# PqqD and a Nanobody: A Case Study in Molecular Recognition

The target is the pyrroloquinoline quinone biosynthesis peptide chaperone PqqD from Pseudomonadota, and the binder is a nanobody; residues are numbered sequentially along each chain.

Target sequence: MIDDSVPCLPRGTRLHHDRVRDTMVLLVPERALLLDETGNAILREVDGRSTVNTIAARLAERYGAPEAAVMSDVRDFLGGLVAQRLVDYR

Starting nanobody sequence: QVQLVESGGGLVQVGGSLRLSCVVSGSFFWFHAVGWYRQAPGKRREMVADITSRGTTNYAGSVKGRFTISRDNAKKTSYLQMNNVKPEDTGVYYCRLDPSSGYWGQGTQVTVSS

The predicted pose of the binder on its target:
Amino acid sequence: MIDDSVPCLPRGTRLHHDRVRDTMVLLVPERALLLDETGNAILREVDGRSTVNTIAARLAERYGAPEAAVMSDVRDFLGGLVAQRLVDYR
Amino acid sequence: QVQLVESGGGLVQVGGSLRLSCVVSGSFFWFHAVGWYRQAPGKRREMVADITSRGTTNYAGSVKGRFTISRDNAKKTSYLQMNNVKPEDTGVYYCRLDPSSGYWGQGTQVTVSS
């Protein structure tokens, strides 16, 4: 199941603080993707070893939110990035 | 897409109480702060109260001690409890998510009568 998968940033992809725009971007070899605050919060938890379940649980505790709601939002966000080949599952 | 619907407004007597609700549809409610604002005719929209994702509250001086903001992350809802209302509390009340706000709903009218 995707919930037990470990999201990771592919080789050559990283989070970067764009000092000019004062915002976070996801850098890939040929472009930068601007992140809003929610994307930043989720991607900061993507460490290549935590499962989607673990990431969602961690965020749910941090924000005092129901784990199911956070899980749904995290799954949808990461799924969109996987579809764009900006995140992989292991 | 995100949609915010305010409700609970109406006619209330001076000194009375009223509870407003803001129901949010869409993703990531748990991440955002919620702000309540109001606008009287001929005046600019002003902040009334806000609440962070973790529950820390802030109030405009004119309502401190009389209004209470709260949130229920499971229901994606914020509440504004208005107690001891005054004529100057009359106006249209709006909620908004921060930091991603750029959208205002239709608001809910509160009219304080003596």

Structures and outcomes alike are computed by a prediction model, not measured, and may not reflect real binding.

## 1. P99T

P99 lies in CDR3 of the nanobody, where its ring rests against the target's helical residue E37. The mutation P99T replaces that ring with a small, polar side chain. The predicted effect on binding, judged against the starting design, is neutral, so the starting design remains the best design so far. T99 keeps only a marginal contact with E37. Elsewhere, the binder's S27 loses a hydrogen bond to the target's D73, while F28, H32 and N73 pick up contacts with F77, E37 and P66. These small gains and losses may simply offset one another.

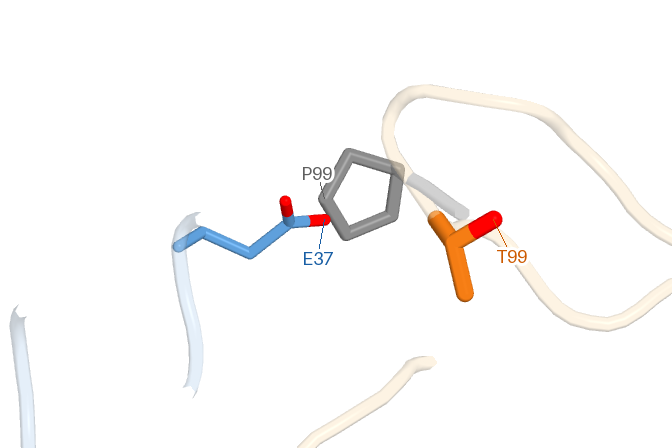
Close-up of P99T in CDR3, with the old side chain in gray, the new one in orange and the target's E37 in blue. In every panel, a dashed line is a polar contact in that particular model; the discussion ignores those that don't recur across predictions.

## 2. S101R

S101, also in CDR3, has no lasting contact with the target. The mutation S101R puts a long, positively charged side chain in place of a small polar one. The variant is annotated as affinity-preserving, by prediction, and is not carried forward. R101 finds no lasting partner on the target either, so its charge probably goes unused.

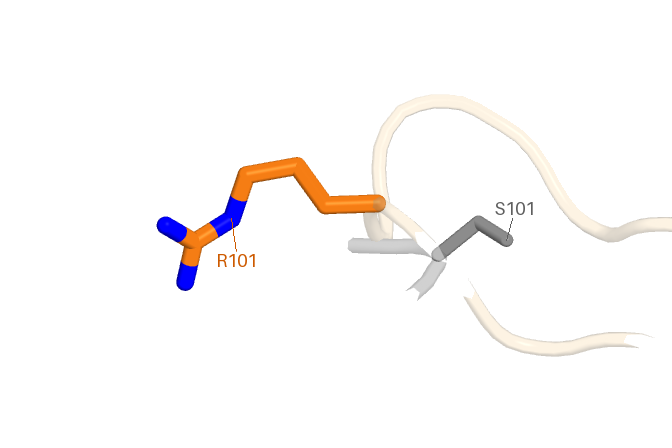
Close-up of S101R in CDR3, with no target residue near enough to be drawn.

## 3. F28L

F28 sits in CDR1, its ring against the target's T38, I42 and D73, while its backbone hydrogen-bonds to D73. The mutation F28L keeps the side chain nonpolar but removes the aromatic ring. The variant looks, in the prediction, like a worse binder than the best design so far, which stands unchanged. L28 is not placed with confidence, so its contacts cannot be read. A likely reason is that leucine, lacking the flat ring, fills this nonpolar site less well.

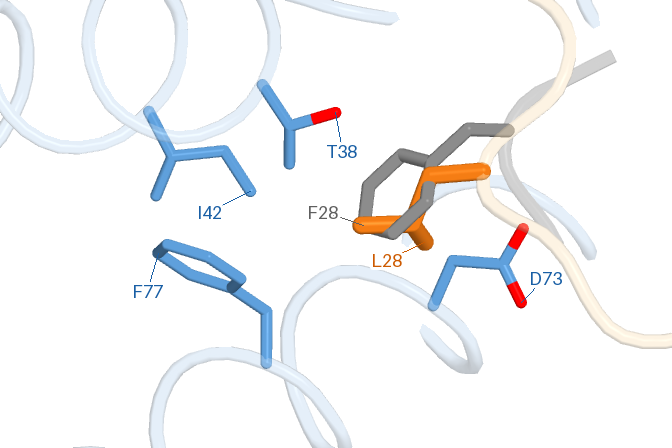
Close-up of F28L in CDR1, with the target's T38, I42, D73 and F77.

## 4. H32F

H32, in CDR1, makes only slight contact with the target's T38. The mutation H32F exchanges its polar ring for a fully nonpolar one. Binding to the target is what is examined, and the predicted result is a gain over the best design so far; H32F is carried forward. F32 now lies firmly against T38, and the neighboring W30 gains contact with the target's A69, although S27 loses its hydrogen bond to D73. The nonpolar ring probably gives up water more readily than histidine does, which would favor close contact here.

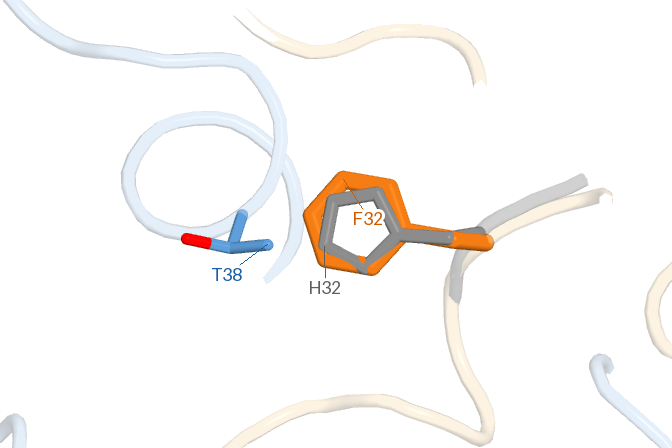
Close-up of H32F in CDR1, with the target's T38.

## 5. F31M and S100R

This variant combines two mutations. F31, in CDR1, nestles among the target's E37, T38, A41 and Y63, and F31M swaps its ring for a flexible, nonpolar chain. S100, in CDR3, has no lasting contact, and S100R gives it length and positive charge. The predicted effect of the pair on binding is an improvement, and both mutations are carried forward. M31 keeps all four of the old residue's neighbors, R100 comes lightly up against the target's D36 and T38, and F28 gains contact with F77. Arginine's charge may suit the acidic D36, but the two mutations arrive together and the credit cannot be divided.

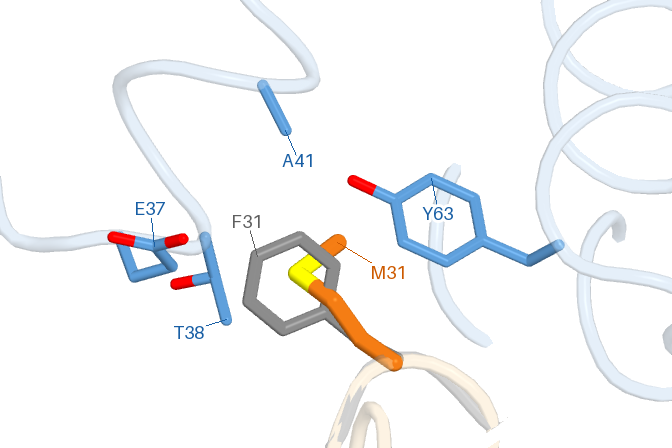
Close-up of F31M in CDR1, with the target's E37, T38, A41 and Y63.

## 6. D98E

D98, in CDR3, has no lasting contact with the target. The mutation D98E lengthens the side chain slightly and keeps its negative charge. The variant is annotated as affinity-preserving, again by prediction, and the best design so far stays as it is. E98 makes no lasting contact either, which fits so conservative a change.

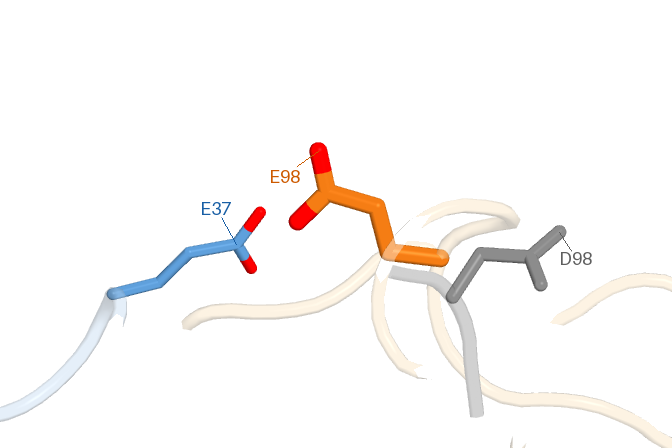
Close-up of D98E in CDR3, with the target's E37.

## 7. M31Q

M31 now occupies the CDR1 position among E37, T38, A41 and Y63. The mutation M31Q holds the side chain near the same length but makes it polar. The variant looks like a worse binder than the best design so far, according to the prediction, and is set aside. Q31 gains hydrogen bonds, one to the backbone of E37 and one to T38, and still lies against T38 and Y63, but it loses its contact with A41. The new bonds probably do not repay the cost of stripping water from a polar side chain in a partly nonpolar setting.

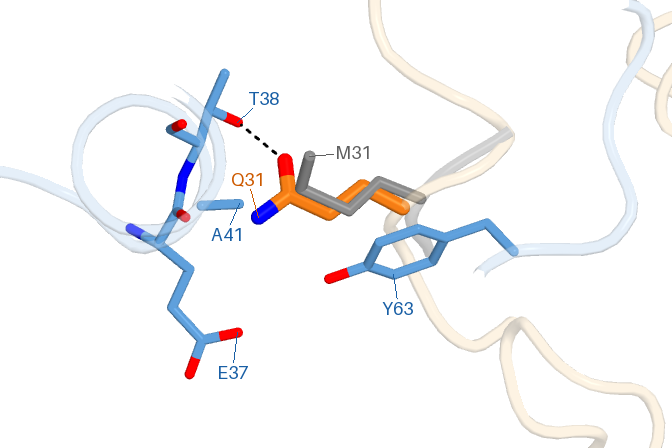
Close-up of M31Q in CDR1, with the target's E37, T38, A41 and Y63.

## 8. F28Y and R100H

Two mutations are made together. In CDR1, F28 rests against T38, I42, D73 and F77 and keeps its backbone hydrogen bond to D73; F28Y adds a hydroxyl group to the ring. In CDR3, R100 lightly touches D36 and T38; R100H makes that side chain shorter and less reliably charged. Binding is examined for the pair, and the predicted result is a large loss relative to the best design so far, which is kept. Neither new residue is placed with confidence. The added hydroxyl may sit poorly among nonpolar neighbors, but the loss cannot be assigned to either mutation alone.

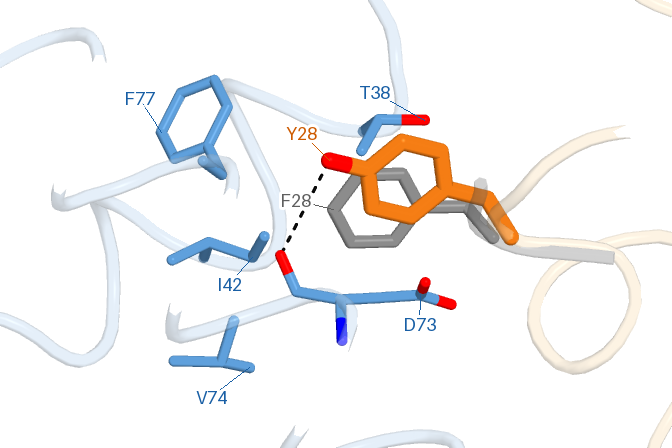
Close-up of F28Y in CDR1, with the target's T38, I42, D73, V74 and F77.

## 9. F28I

The same CDR1 phenylalanine, with the same contacts, is now changed alone. F28I substitutes a branched, nonaromatic side chain. The predicted effect on binding is a reduction, and a large one, so the variant is not carried forward. I28 has no reliable placement, and its contacts stay unknown. As with leucine, the missing aromatic ring is the likeliest reason.

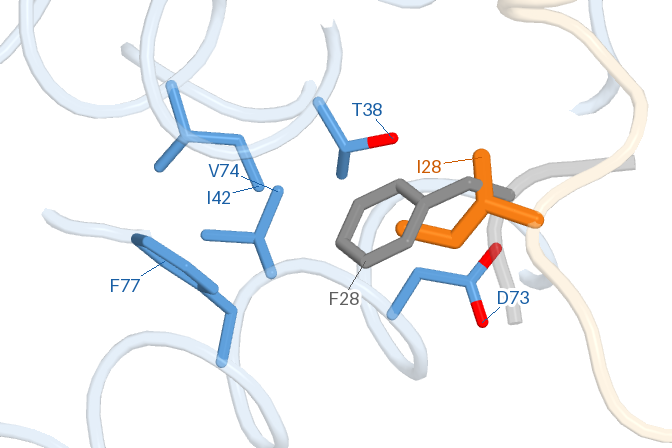
Close-up of F28I in CDR1, with the target's T38, I42, D73, V74 and F77.

## 10. P99L

P99 in CDR3 still leans on the target's E37. The mutation P99L offers a larger, flexible nonpolar side chain. The variant is annotated as affinity-preserving in the prediction, and the best design so far does not change. L99 makes no lasting contact with the target. The proline's contact with E37 therefore seems to matter little, perhaps because a nonpolar side chain has little to gain beside a charged one.

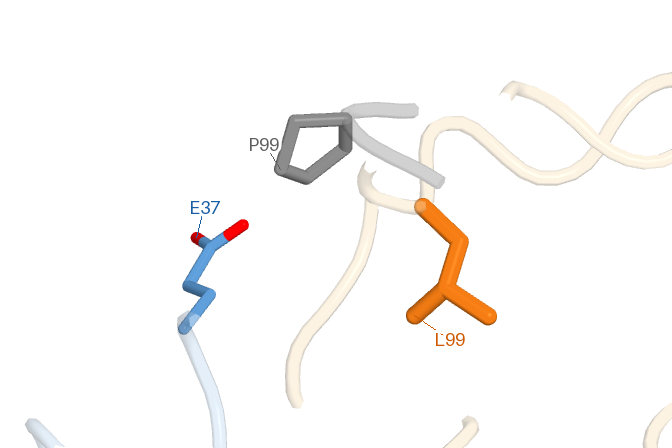
Close-up of P99L in CDR3, with the target's E37.

## 11. P99T

P99T is tried again, now in a nanobody that also carries F32, M31 and R100. Once more a small, polar side chain replaces the proline that rests on E37. This time the variant looks like a better binder than the best design so far, as predicted, and it is carried forward. T99 itself only grazes E37, but the backbone of the adjacent R100 gains a hydrogen bond to that residue. This bond, absent when the same mutation was made in the starting design, is a plausible source of the gain.

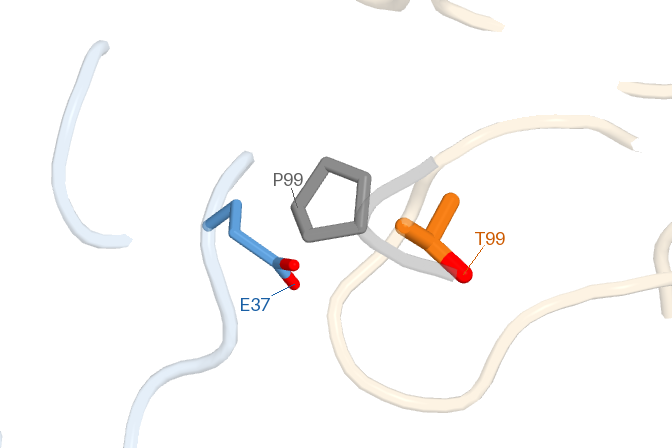
Close-up of P99T in CDR3, in the updated design, with the target's E37.

## 12. F28L

F28L is also tried again in the updated nanobody, where F28 touches T38, I42, D73 and F77 and its backbone bonds to D73. Leucine again removes the ring while staying nonpolar. The predicted result for binding is a large loss relative to the best design so far, which is retained. L28 is now clearly placed and keeps T38, I42 and D73, but loses both F77 and the backbone hydrogen bond. The binder's framework residue K76 forms a salt bridge with D73, which evidently does not compensate. Leucine's smaller, nonaromatic side chain probably fills the site less completely.

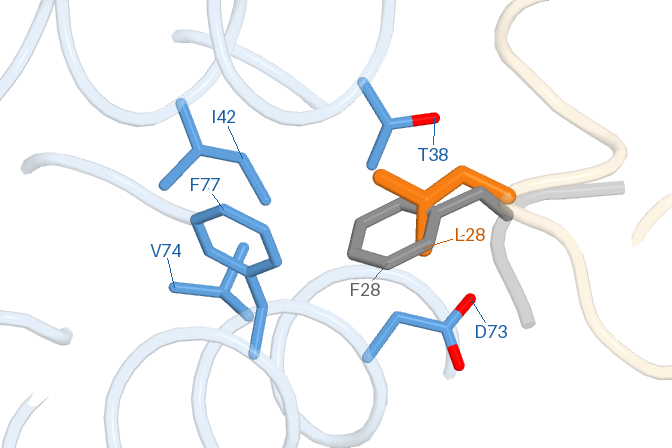
Close-up of F28L in CDR1, in the updated design, with the target's T38, I42, D73, V74 and F77.

## 13. F28I and R100S

This variant pairs F28I in CDR1 with R100S in CDR3, where the backbone of R100 hydrogen-bonds to E37. The first mutation removes an aromatic ring, the second a long positive charge. The predicted effect on binding is a reduction, and the best design so far is kept. I28 holds on to T38 and D73 but loses I42, F77 and the backbone bond to D73. S100 keeps the backbone bond to E37 and adds one from its side chain, while K76 again pairs with D73. The lost contacts around position 28 are the likelier cause, though the mutations are not separated.

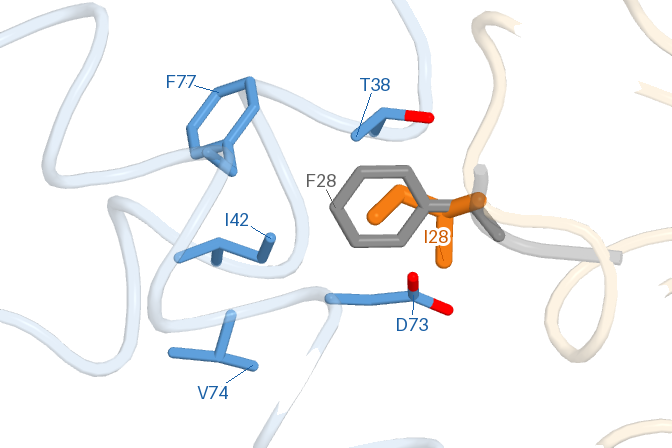
Close-up of F28I in CDR1, in the updated design, with the target's T38, I42, D73, V74 and F77.

## 14. S27K and S53P

S27, in CDR1, lies against the target's D73, and S27K gives it a long, positively charged side chain. S53, in CDR2, lightly meets Y63 and G64, and S53P makes it a nonpolar ring. The pair is annotated as affinity-enhancing, by prediction, and both mutations are carried forward. K27 reaches D73 and D76 and forms a salt bridge with D76, P53 settles against Y63, and F32 gains contact with T38. Opposite charges probably help at position 27, but the pair shares the credit.

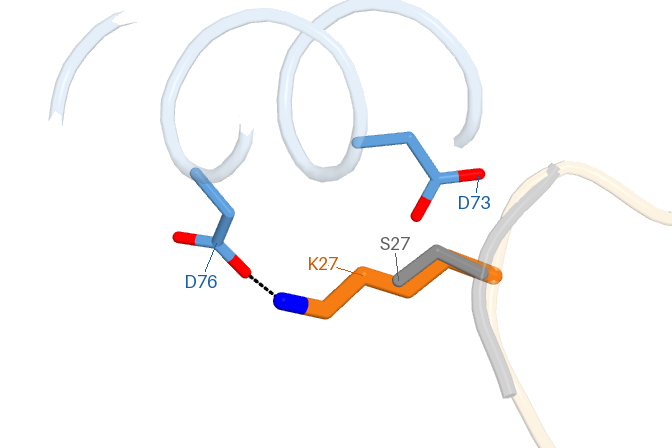
Close-up of S27K in CDR1, with the target's D73 and D76.

## 15. K27Y and T99V

K27 has its salt bridge with D76, while T99 only skims E37. K27Y trades the charge for an aromatic ring, and T99V trades a hydroxyl for a nonpolar group. The variant looks like a much worse binder than the best design so far, in the prediction, and is set aside. Y27 touches D36, T38 and D73 only lightly, and V99 meets E37 no more closely than T99 did. K76 gains a salt bridge with D73. Loss of the charge at position 27 is a likely contributor, although the two mutations are not separated.

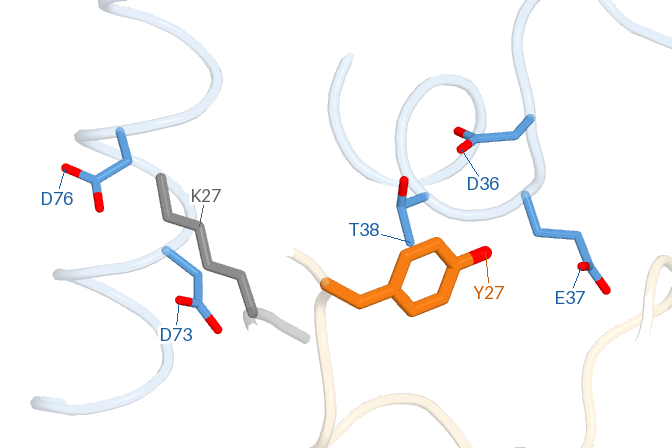
Close-up of K27Y in CDR1, with the target's D36, E37, T38, D73 and D76.

## 16. K27L

K27 is changed alone here, from a charged side chain to a nonpolar one. Binding is examined, and the predicted result is a loss relative to the best design so far, which remains in place. L27 still lies against D73 and D76 and even adds F77, while K76 pairs with D73. What disappears is the salt bridge with D76, so the charge at position 27 seems to count for more than the extra nonpolar contact.

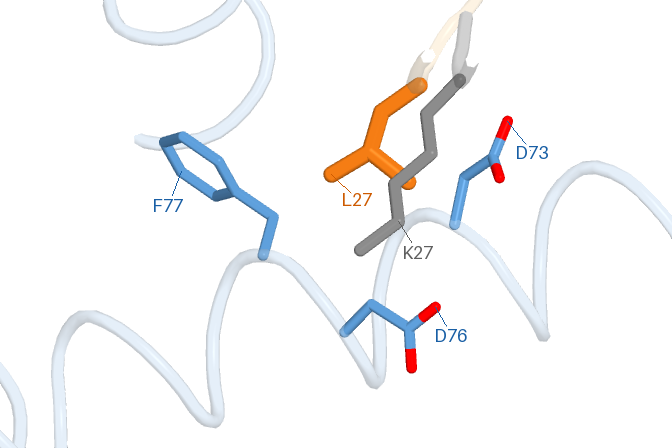
Close-up of K27L in CDR1, with the target's D73, D76 and F77.

## The Final Design

The best design overall is the variant from trial 14, which carries S27K, F31M, H32F, S53P, P99T and S100R. It is predicted to bind far better than the starting design, and its modelled interface is held with moderate confidence.

Final nanobody sequence: QVQLVESGGGLVQVGGSLRLSCVVSGKFFWMFAVGWYRQAPGKRREMVADITPRGTTNYAGSVKGRFTISRDNAKKTSYLQMNNVKPEDTGVYYCRLDTRSGYWGQGTQVTVSS

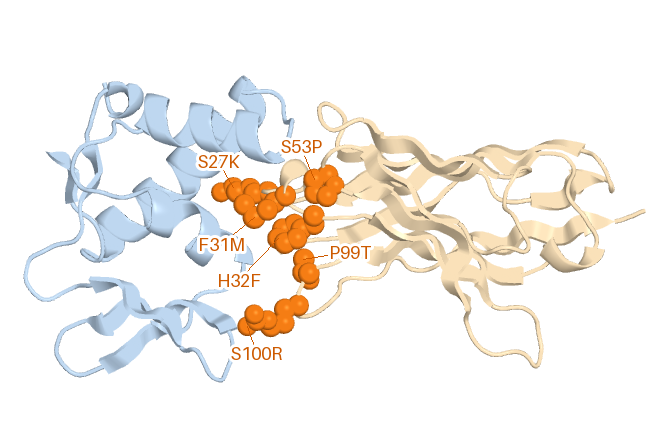
The whole final complex, with the target in pale blue, the nanobody in pale orange and the side chains that differ from the start as orange spheres.

## What This Target Wants from a Binder

The predictions favor a CDR1 that carries most of the interface. Position 28 asks for phenylalanine, set among T38, I42, D73 and F77: leucine and isoleucine are each predicted to weaken binding when tried alone, and tyrosine fares badly in a paired variant. Position 32 favors a nonpolar ring against T38. Position 31 suits methionine better than glutamine, while its advantage over phenylalanine is uncertain because S100R came with it.

Position 27 faces the acidic D73 and D76, and the predictions favor lysine there over leucine. Tyrosine also does poorly, though alongside T99V, and lysine's gain over serine is shared with S53P. Proline at position 53 has a reasonable partner in Y63, but its own effect is untested.

In CDR3, threonine at position 99 helps only in the later background, where the backbone of R100 bonds to E37; arginine's own contribution at position 100 is not isolated. Positions 98 and 101 make no lasting contact and tolerate the changes tried. W30, R54 and N73 keep contacts in the final model but are never varied, so their importance is only inferred.

What to avoid, on these predictions, is losing the aromatic ring at position 28, placing a polar side chain at position 31, or giving up the positive charge at position 27. New hydrogen bonds or salt bridges elsewhere do not reliably make up for such losses.